The starting design was a 63-residue helical minibinder against a metal-binding protein from Pseudomonadota. All complexes were modelled, so structures and binding outcomes alike are predictions rather than measurements.

Target: MKLPAEFLSKTGLLCSLLFAATVQAAQVELWKDPNCGCCLEWAKHMEQNGFEVKIHNSGNEEQRAALGITPKYGSCHTATVEGYALEGHVPAAEVKRLLREKPDALGLAVPAMPVGSPGMDNPYYQGRQDPYEVLLLQKDGSSSVYQSYPEKK

Starting binder: MEELVREFEAEMKNIKKLGMDKSGYDFVLDLYTWKIKTNAKSKEEFEKYKKKLYELYYKYLLN

Structure prediction before any mutation:
């Protein structure tokens, strides 16, 4: 009994359908001072959450200014992802939310270096969590709370 | 500013007492370098106090 030749064409169609776009990890460009250890821990946090991080050890003050981030939102590192600015120790969950929602905004900031934020969670502080907010930065220089940490009140 | 340096030294002493590795020292150095940066009134004052932090950091790390 002969197998139909149509089964061979179905195999070819399945290979074509299996060429779903290889989802490229979103690329994070990161600017930091060469000796910033917490900046590297943040980069590791982002990599563990599916991002690829490209590091520039040229400091972050010039890049922060070029992105239009005012000094009051500043932190130890500045980054970009898919056209959005990221200032400081922004949790990867909020970056993923940003890229999903795609607001008409400048990006996100976590000002300063709150203990317990990603990359600021060294065991020395035994799980201490300073309260902080992830801010949504608008292109006009205003901001709003995007997410509070810890989440519950 | 001198209060921040005293706080930093207290942290360095505690890190040493706990027997933490270099990552603990580096973590606290990063945090206090930022605290000095935001409280300094000039680049010169920042560099002065950053030098004080590094002197304490090496004192406790290398002891």
């Amino acid at each position: 009994m002969k197998l139909p030749a149509e089964f061979l064409s179905k195999t070819g169609l399945l290979c074509s359908l299996l060429f779903a776009a290889t989802v490229q990890a979103a690329q994070v460009e990161l600017w930091k001072d060469p000796n910033c250890g917490c900046c590297l821990e943040w980069a590791k946090h982002m990599e563990q959450n599916g991002f690829e991080v490209k590091i520039h050890n040229s400091g972050n003050e010039e890049q922060r200014a070029a992105l239009g981030i005012t000094p009051k939102y500043g932190s130890c590192h500045t980054a970009t992802v898919e056209g959005y600015a990221l200032e400081g120790h922004v949790p990867a969950a909020e970056v993923k939310r940003l890229l999903r929602e795609k607001p008409d905004a400048l990006g996100l900031a976590v000002p300063a270096m709150p203990v317990g934020s990603p990359g600021m969670d060294n065991p020395y502080y035994q799980g201490r969590q300073d309260p902080y907010e992830v801010l949504l930065l608008q292109k006009d220089g205003s901001s709003s709370v995007y997410q509070s940490y810890p989440e519950k009140k | 500013m001198e209060e921040l340096v005293r706080e930093f030294e207290a942290e360095m002493k505690n890190i040493k007492k706990l027997g933490m590795d270099k990552s603990g020292y580096d973590f606290v150095l990063d945090l206090y370098t930022w605290k000095i940066k935001t409280n300094a009134k000039s680049k010169e004052e920042f560099e002065k106090y950053k030098k004080k932090l590094y002197e304490l950091y090496y004192k406790y790390l290398l002891n």

The binder's first helix and following loop gathered around target Tyr124: Glu11 and Asn14 hydrogen-bonded to it, and Ile15, Leu18 and Met20 lay against it. On the second helix, Ser23, Phe27, Val28 and Leu31 met the target stretch from Met120 to Tyr125. Further along, binder Asp30 hydrogen-bonded to the backbone of target Gly37 and Cys38, binder Trp34 covered target Gly74, Ser75, Ala112 and Met113, and binder Lys37 formed a salt bridge with target Glu61.

Each mutant was made from, and compared with, the best design so far, called the baseline.

## Mutant 1: L31V

Under L31V, predicted interaction with the target was essentially unaffected. The shorter side chain on the second helix left target Tyr125 for Met113 and Met120. Binder Trp34 gained contact with target Cys76, while binder Asp30 lost its hold on target Cys38, so gains and losses may have cancelled. The starting design remained the baseline.

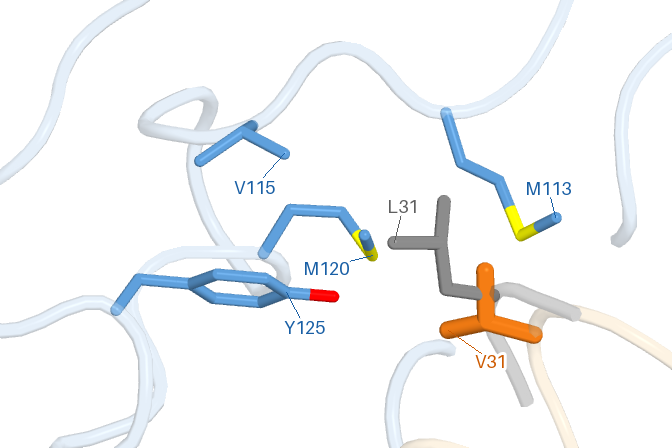
L31V near target Met113, Met120 and Tyr125, with the old side chain gray, the new one orange and target residues blue. These views use one predicted model apiece and draw its polar contacts as dashes; the description keeps to bonds found in a majority of the models.

## Mutant 2: M20Y

What M20Y did was boost predicted binding. The binder's loop methionine had touched only target Tyr124. Tyrosine kept that contact, added target Pro123 and hydrogen-bonded to target Gln126. A ring with a polar tip offers both packing and bonding, which apparently outweighed the loss of binder Leu18's contact with target Tyr124. M20Y was carried forward.

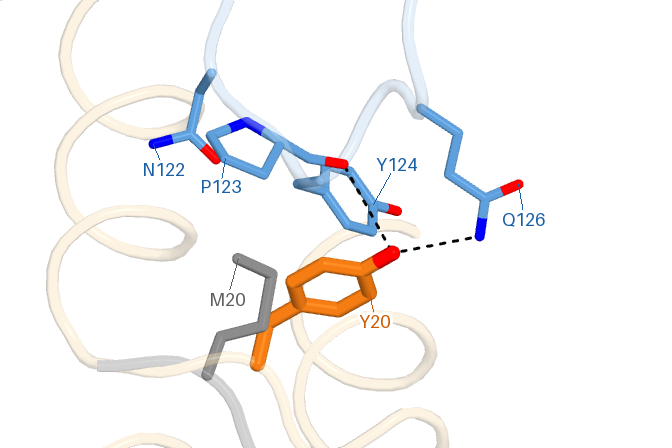
M20Y beside target Pro123, Tyr124 and Gln126.

## Mutant 3: I15W, F27A

I15W with F27A produced far looser predicted binding than the baseline. Binder Ile15 had rested on target Tyr124, and binder Phe27 on target Met120, Asn122 and Tyr125. The mutant could not be placed reliably. Crowding at 15 and lost packing at 27 were both plausible, but could not be separated.

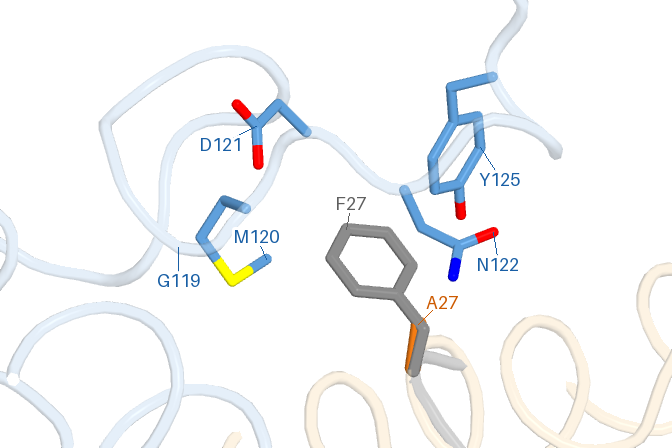
F27A laid onto the earlier design's pose, near target Met120, Asn122 and Tyr125.

## Mutant 4: G24A, K41I

Assessed with G24A and K41I, the binder was predicted to outperform the baseline. Binder Gly24 had only grazed target Asn122, whereas alanine set its methyl against target Tyr124; alanine also generally stabilises helices. Binder loop position 41 made no lasting target contact before or after. Alanine offered the more visible explanation, but neither mutation was tested alone. Both were kept.

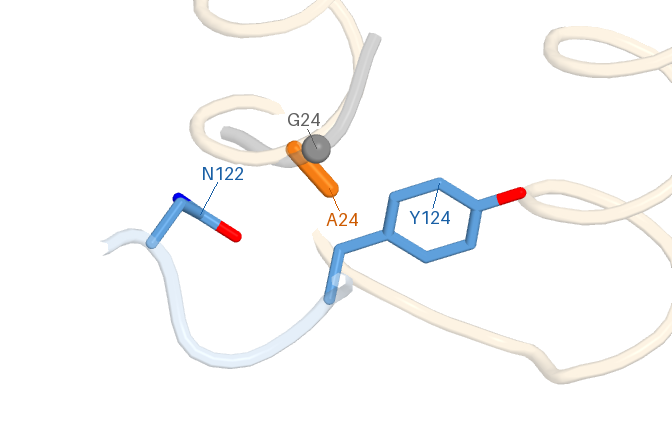
G24A beside target Asn122 and Tyr124.

## Mutant 5: A24W

In the A24W mutant, predicted recognition of the target was far poorer than in the baseline. Alanine had fitted against target Tyr124, and with tryptophan no trustworthy complex emerged. The binder's helix probably ran too close to the target here to admit an indole ring.

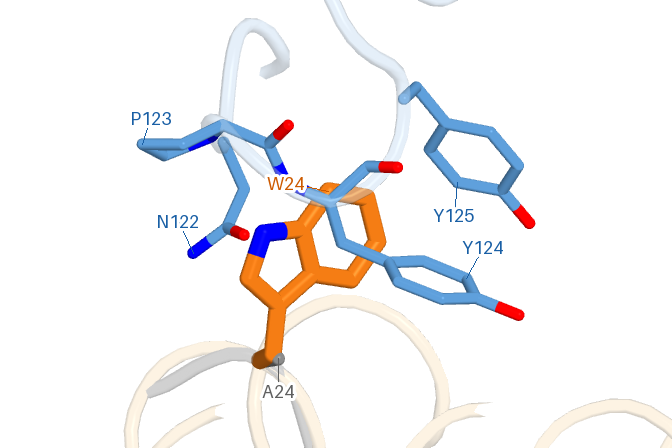
A24W laid onto the earlier design's pose, near target Asn122, Pro123, Tyr124 and Tyr125.

## Mutant 6: E11F, Y20E

Computed binding after E11F and Y20E was much weaker. Binder Glu11 had hydrogen-bonded to target Tyr124 and Tyr125, and binder Tyr20 had leaned on target Tyr124. The mutant had no dependable pose. Phenylalanine cannot make glutamate's hydrogen bonds, and glutamate lacks tyrosine's ring, so either change could have been responsible.

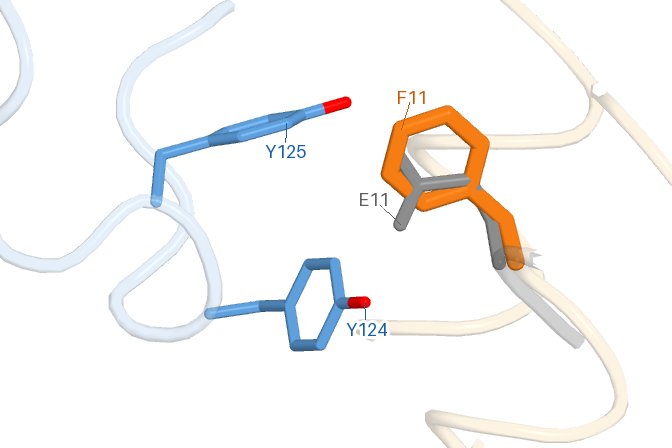
E11F beside target Tyr124 and Tyr125.

## Mutant 7: S23L

Under S23L, the modelled interaction was about as favourable as before. Binder Ser23 had hydrogen-bonded to target Asn122 through backbone and side chain. Leucine instead touched target Glu41, and binder Ala24 came away from target Tyr124. The new packing may have offset these losses. Serine was retained.

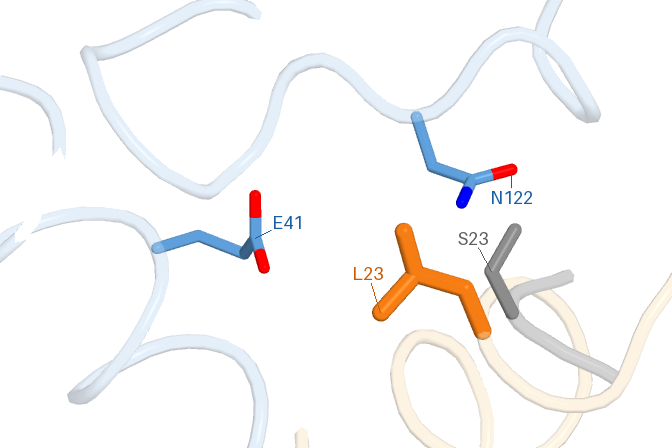
S23L with target Glu41 and Asn122.

## Mutant 8: N14R, F27Y

The effect of N14R with F27Y was to reduce predicted binding. Binder Arg14 preserved the hydrogen bond to target Tyr124 and added packing. Binder Tyr27 stayed against target Asn122 and bonded to target Glu41, but left target Met120 and Tyr125; binder Val28 also lost target Tyr125. Uncovering that patch was a likely cost, though a penalty from arginine could not be excluded.

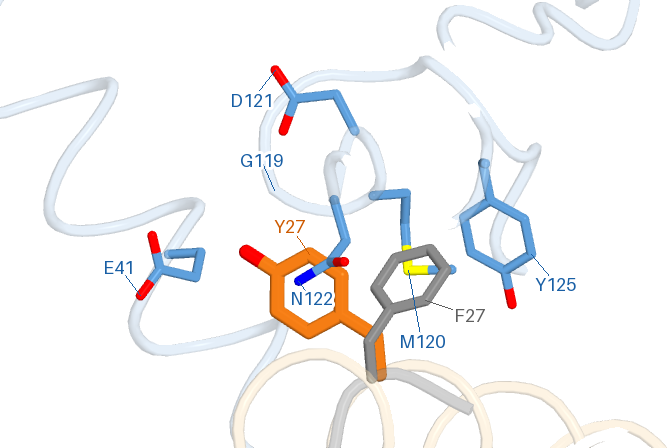
F27Y among target Glu41, Met120, Asn122 and Tyr125.

## Mutant 9: F27N

F27N produced far tighter predicted binding than the baseline. Asparagine kept phenylalanine's contacts with target Met120, Asn122 and Tyr125, and added hydrogen bonds to target Tyr125 and the backbone of target Gly119. Either its polar amide or its smaller size could have suited this partly polar surface. This mutant became the baseline.

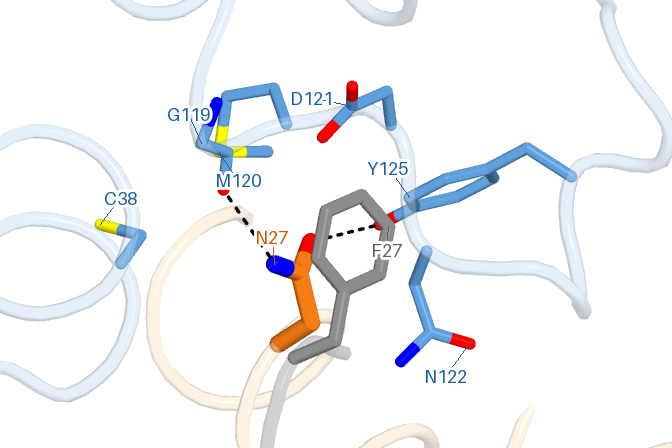
F27N among target Gly119, Met120, Asn122 and Tyr125.

## Mutant 10: A24G, D30E

With A24G and D30E, the binder was predicted to perform like the baseline. Binder Gly24 only brushed the target, binder Glu30 kept aspartate's bonds to the backbone of target Gly37 and Cys38, and binder Glu11 gained a salt bridge with target Arg128. Either the alanine methyl mattered little or its loss was compensated. Neither mutation was kept.

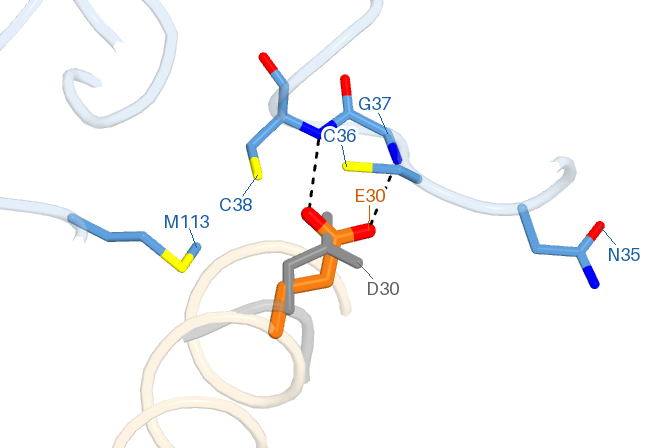
D30E beside target Cys36, Gly37 and Cys38.

## Mutant 11: W34L

In the W34L mutant, computed recognition roughly equalled that of the baseline. Leucine still covered target Ser75, Ala112 and Met113, but no longer reached target Gly74 or Cys76. A smaller hydrophobic group seemed sufficient for this patch. Tryptophan stayed.

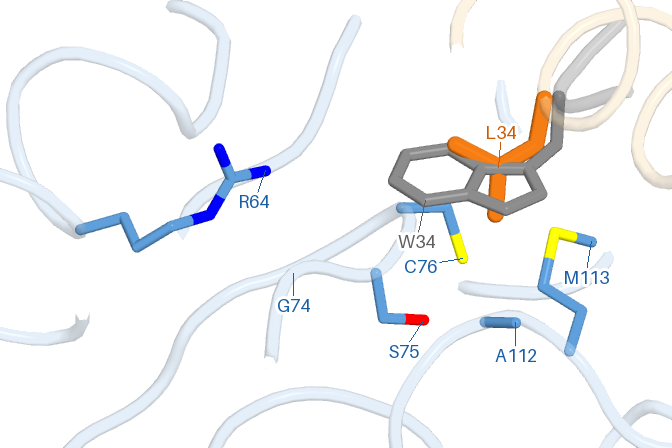
W34L facing target Gly74, Ser75, Cys76, Ala112 and Met113.

## Mutant 12: D30N

Predicted binding after D30N was about the same. Asparagine reproduced aspartate's hydrogen bonds to the backbone of target Gly37 and Cys38, and its packing against the latter. This suggested that the site needed no negative charge from the binder. The baseline was unchanged.

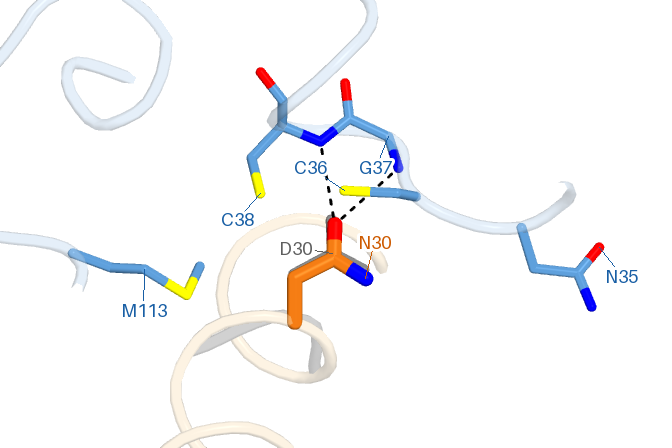
D30N beside target Cys36, Gly37 and Cys38.

## Mutant 13: Y20V, A24V

Under Y20V and A24V, the predicted interaction was strongly disfavoured. Binder Val20 lost tyrosine's contacts with target Pro123, Tyr124 and Gln126. Binder Val24 still met target Tyr124, but the hydrogen bonds from binder Asn14 to that tyrosine and from binder Ser23 to target Asn122 disappeared. The missing ring, a branched residue wedged in at 24, or both may have caused the drop.

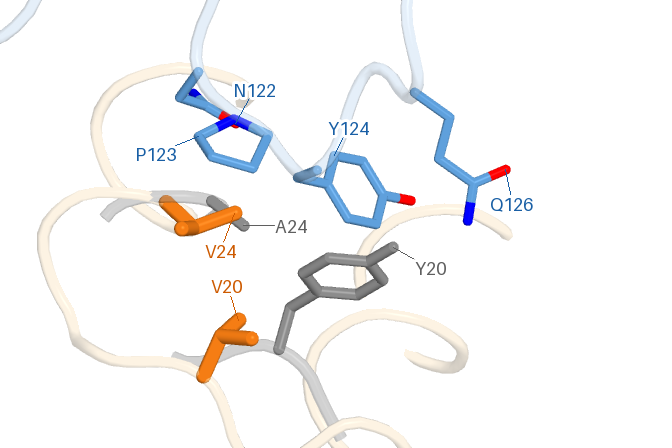
Y20V and A24V with target Asn122, Pro123, Tyr124 and Gln126.

## Mutant 14: N27V

N27V basically left predicted binding as it was. Valine lay against target Met120, Asn122 and Tyr125 without asparagine's hydrogen bonds, and binder Val28 lost touch with target Tyr125. The earlier gain over phenylalanine therefore probably owed more to compact size than to hydrogen bonding. Asparagine was retained.

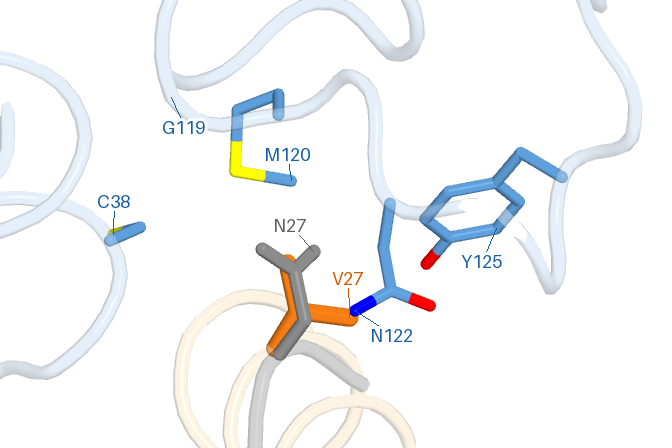
N27V among target Gly119, Met120, Asn122 and Tyr125.

## Mutant 15: E11M, I15W

Compared with the baseline, E11M with I15W gave much looser modelled binding. Both new side chains touched target Tyr124, but the binder shifted. Hydrogen bonds from binder positions 11 and 14 to that tyrosine were lost, as was the one from binder Tyr20 to target Gln126. Hydrophobic bulk apparently could not replace this polar network, though neither mutation was isolated.

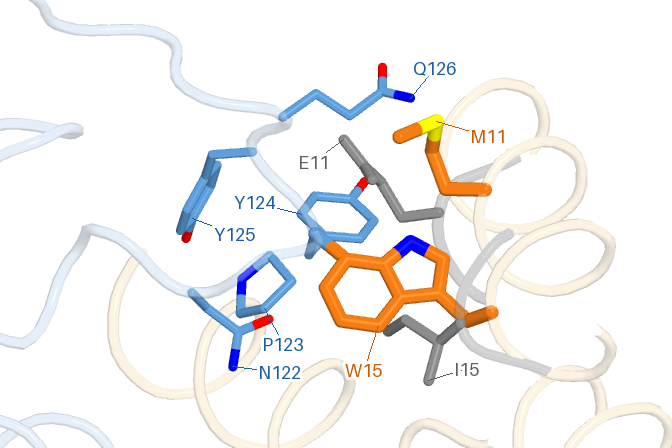
E11M and I15W near target Tyr124, Tyr125 and Gln126, with the old binder laid onto the new pose.

## Mutant 16: I15Q

Assessed with I15Q, the binder was predicted to underperform the baseline by a wide margin. Isoleucine had given target Tyr124 a nonpolar surface to rest on, and the glutamine mutant found no convincing placement. This single change suggested that a flexible polar side chain was a poor substitute there.

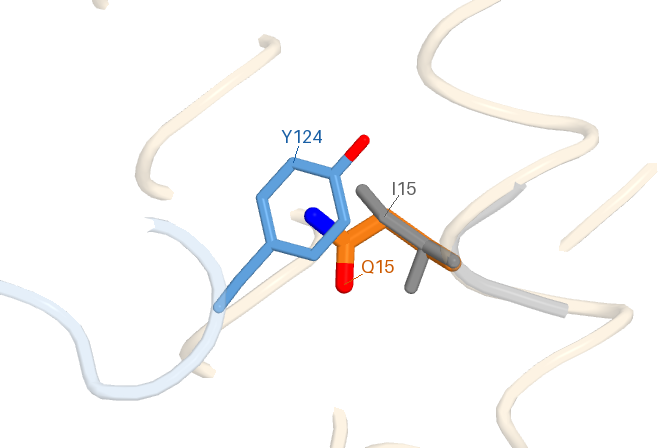
I15Q laid onto the earlier design's pose, beside target Tyr124.

## Mutant 17: S23G, D30T

With S23G and D30T, predicted recognition was poorer than in the baseline. Binder Gly23 kept only the backbone bond to target Asn122. Binder Thr30 touched target Cys36 and Cys38 but lost aspartate's bonds to the target backbone, perhaps for lack of reach. Either loss could have contributed, and a new bond from binder Asn27 to target Glu41 evidently did not compensate.

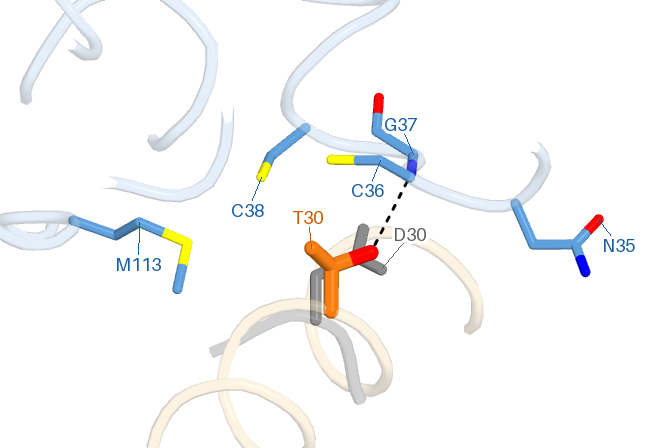
D30T beside target Cys36, Gly37 and Cys38.

## Mutant 18: I15K, N27W

Expected binding after I15K and N27W was far weaker. The complex was too uncertain for new contacts to be read. Lysine put a charge where isoleucine had met target Tyr124, and tryptophan put a large ring where asparagine had fitted against target Met120, Asn122 and Tyr125. Either might have disrupted the interface.

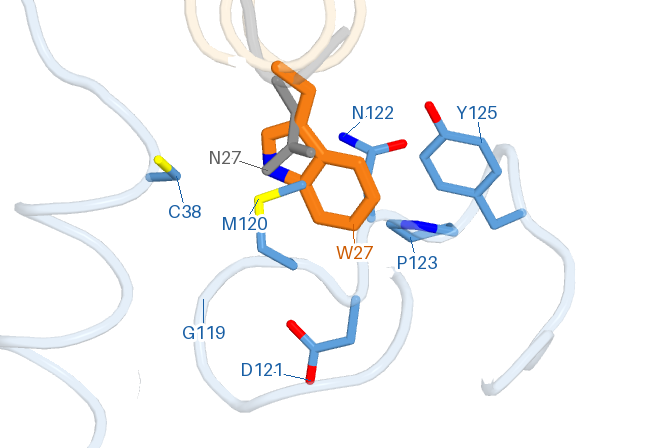
N27W laid onto the earlier design's pose, near target Met120, Asn122 and Tyr125.

## Mutant 19: W34F, Y54D

Under W34F and Y54D, the predicted interaction was largely unaffected. Binder Phe34 kept tryptophan's contacts apart from target Cys76, again suggesting tolerance for different hydrophobic groups. On the binder's third helix, Tyr54 had only skimmed target Asn35, and aspartate made no persistent contact. Neither mutation was kept.

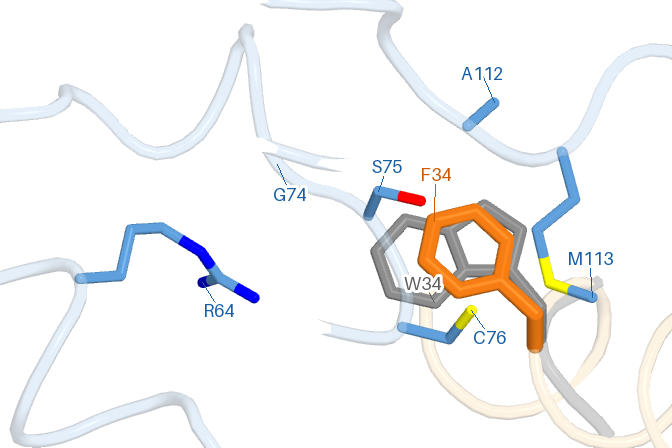
W34F facing target Gly74, Ser75, Cys76, Ala112 and Met113.

## The resulting design

The best design was mutant 9, carrying M20Y, G24A, F27N and K41I. It was predicted to bind far better than the start, with a confidently modelled interface.

Final binder: MEELVREFEAEMKNIKKLGYDKSAYDNVLDLYTWKIKTNAISKEEFEKYKKKLYELYYKYLLN

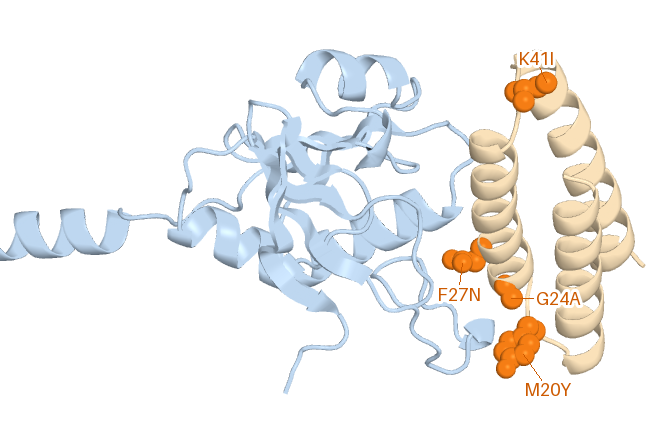
The whole final complex, with the target pale blue, the binder pale orange and side chains that differ from the start as orange spheres.

## What the predictions favoured

The predictions favoured a binder that enclosed target Tyr124. That meant hydrogen-bonding side chains at binder positions 11 and 14, nonpolar isoleucine at 15, tyrosine at 20 reaching target Pro123 and Gln126, and a small residue such as alanine at 24.

Along the binder's second helix, they favoured compact asparagine or valine at 27, against target Met120, Asn122 and Tyr125. Binder position 30 accepted aspartate, glutamate or asparagine, each bonding to the backbone of target Gly37 and Cys38, and position 34 accepted tryptophan, phenylalanine or leucine. Binder positions 23 and 31 tolerated some change, while binder Val28 and the salt-bridging Lys37 were never varied.

The clearest things to avoid in the binder were glutamine at 15, tryptophan at 24 and phenylalanine at 27, each isolated by a single mutation. Paired mutations argued less directly against bulk or charge at 15, other aromatic rings at 27, and giving up the tyrosine at 20 or the hydrogen bonds at 11 and 30.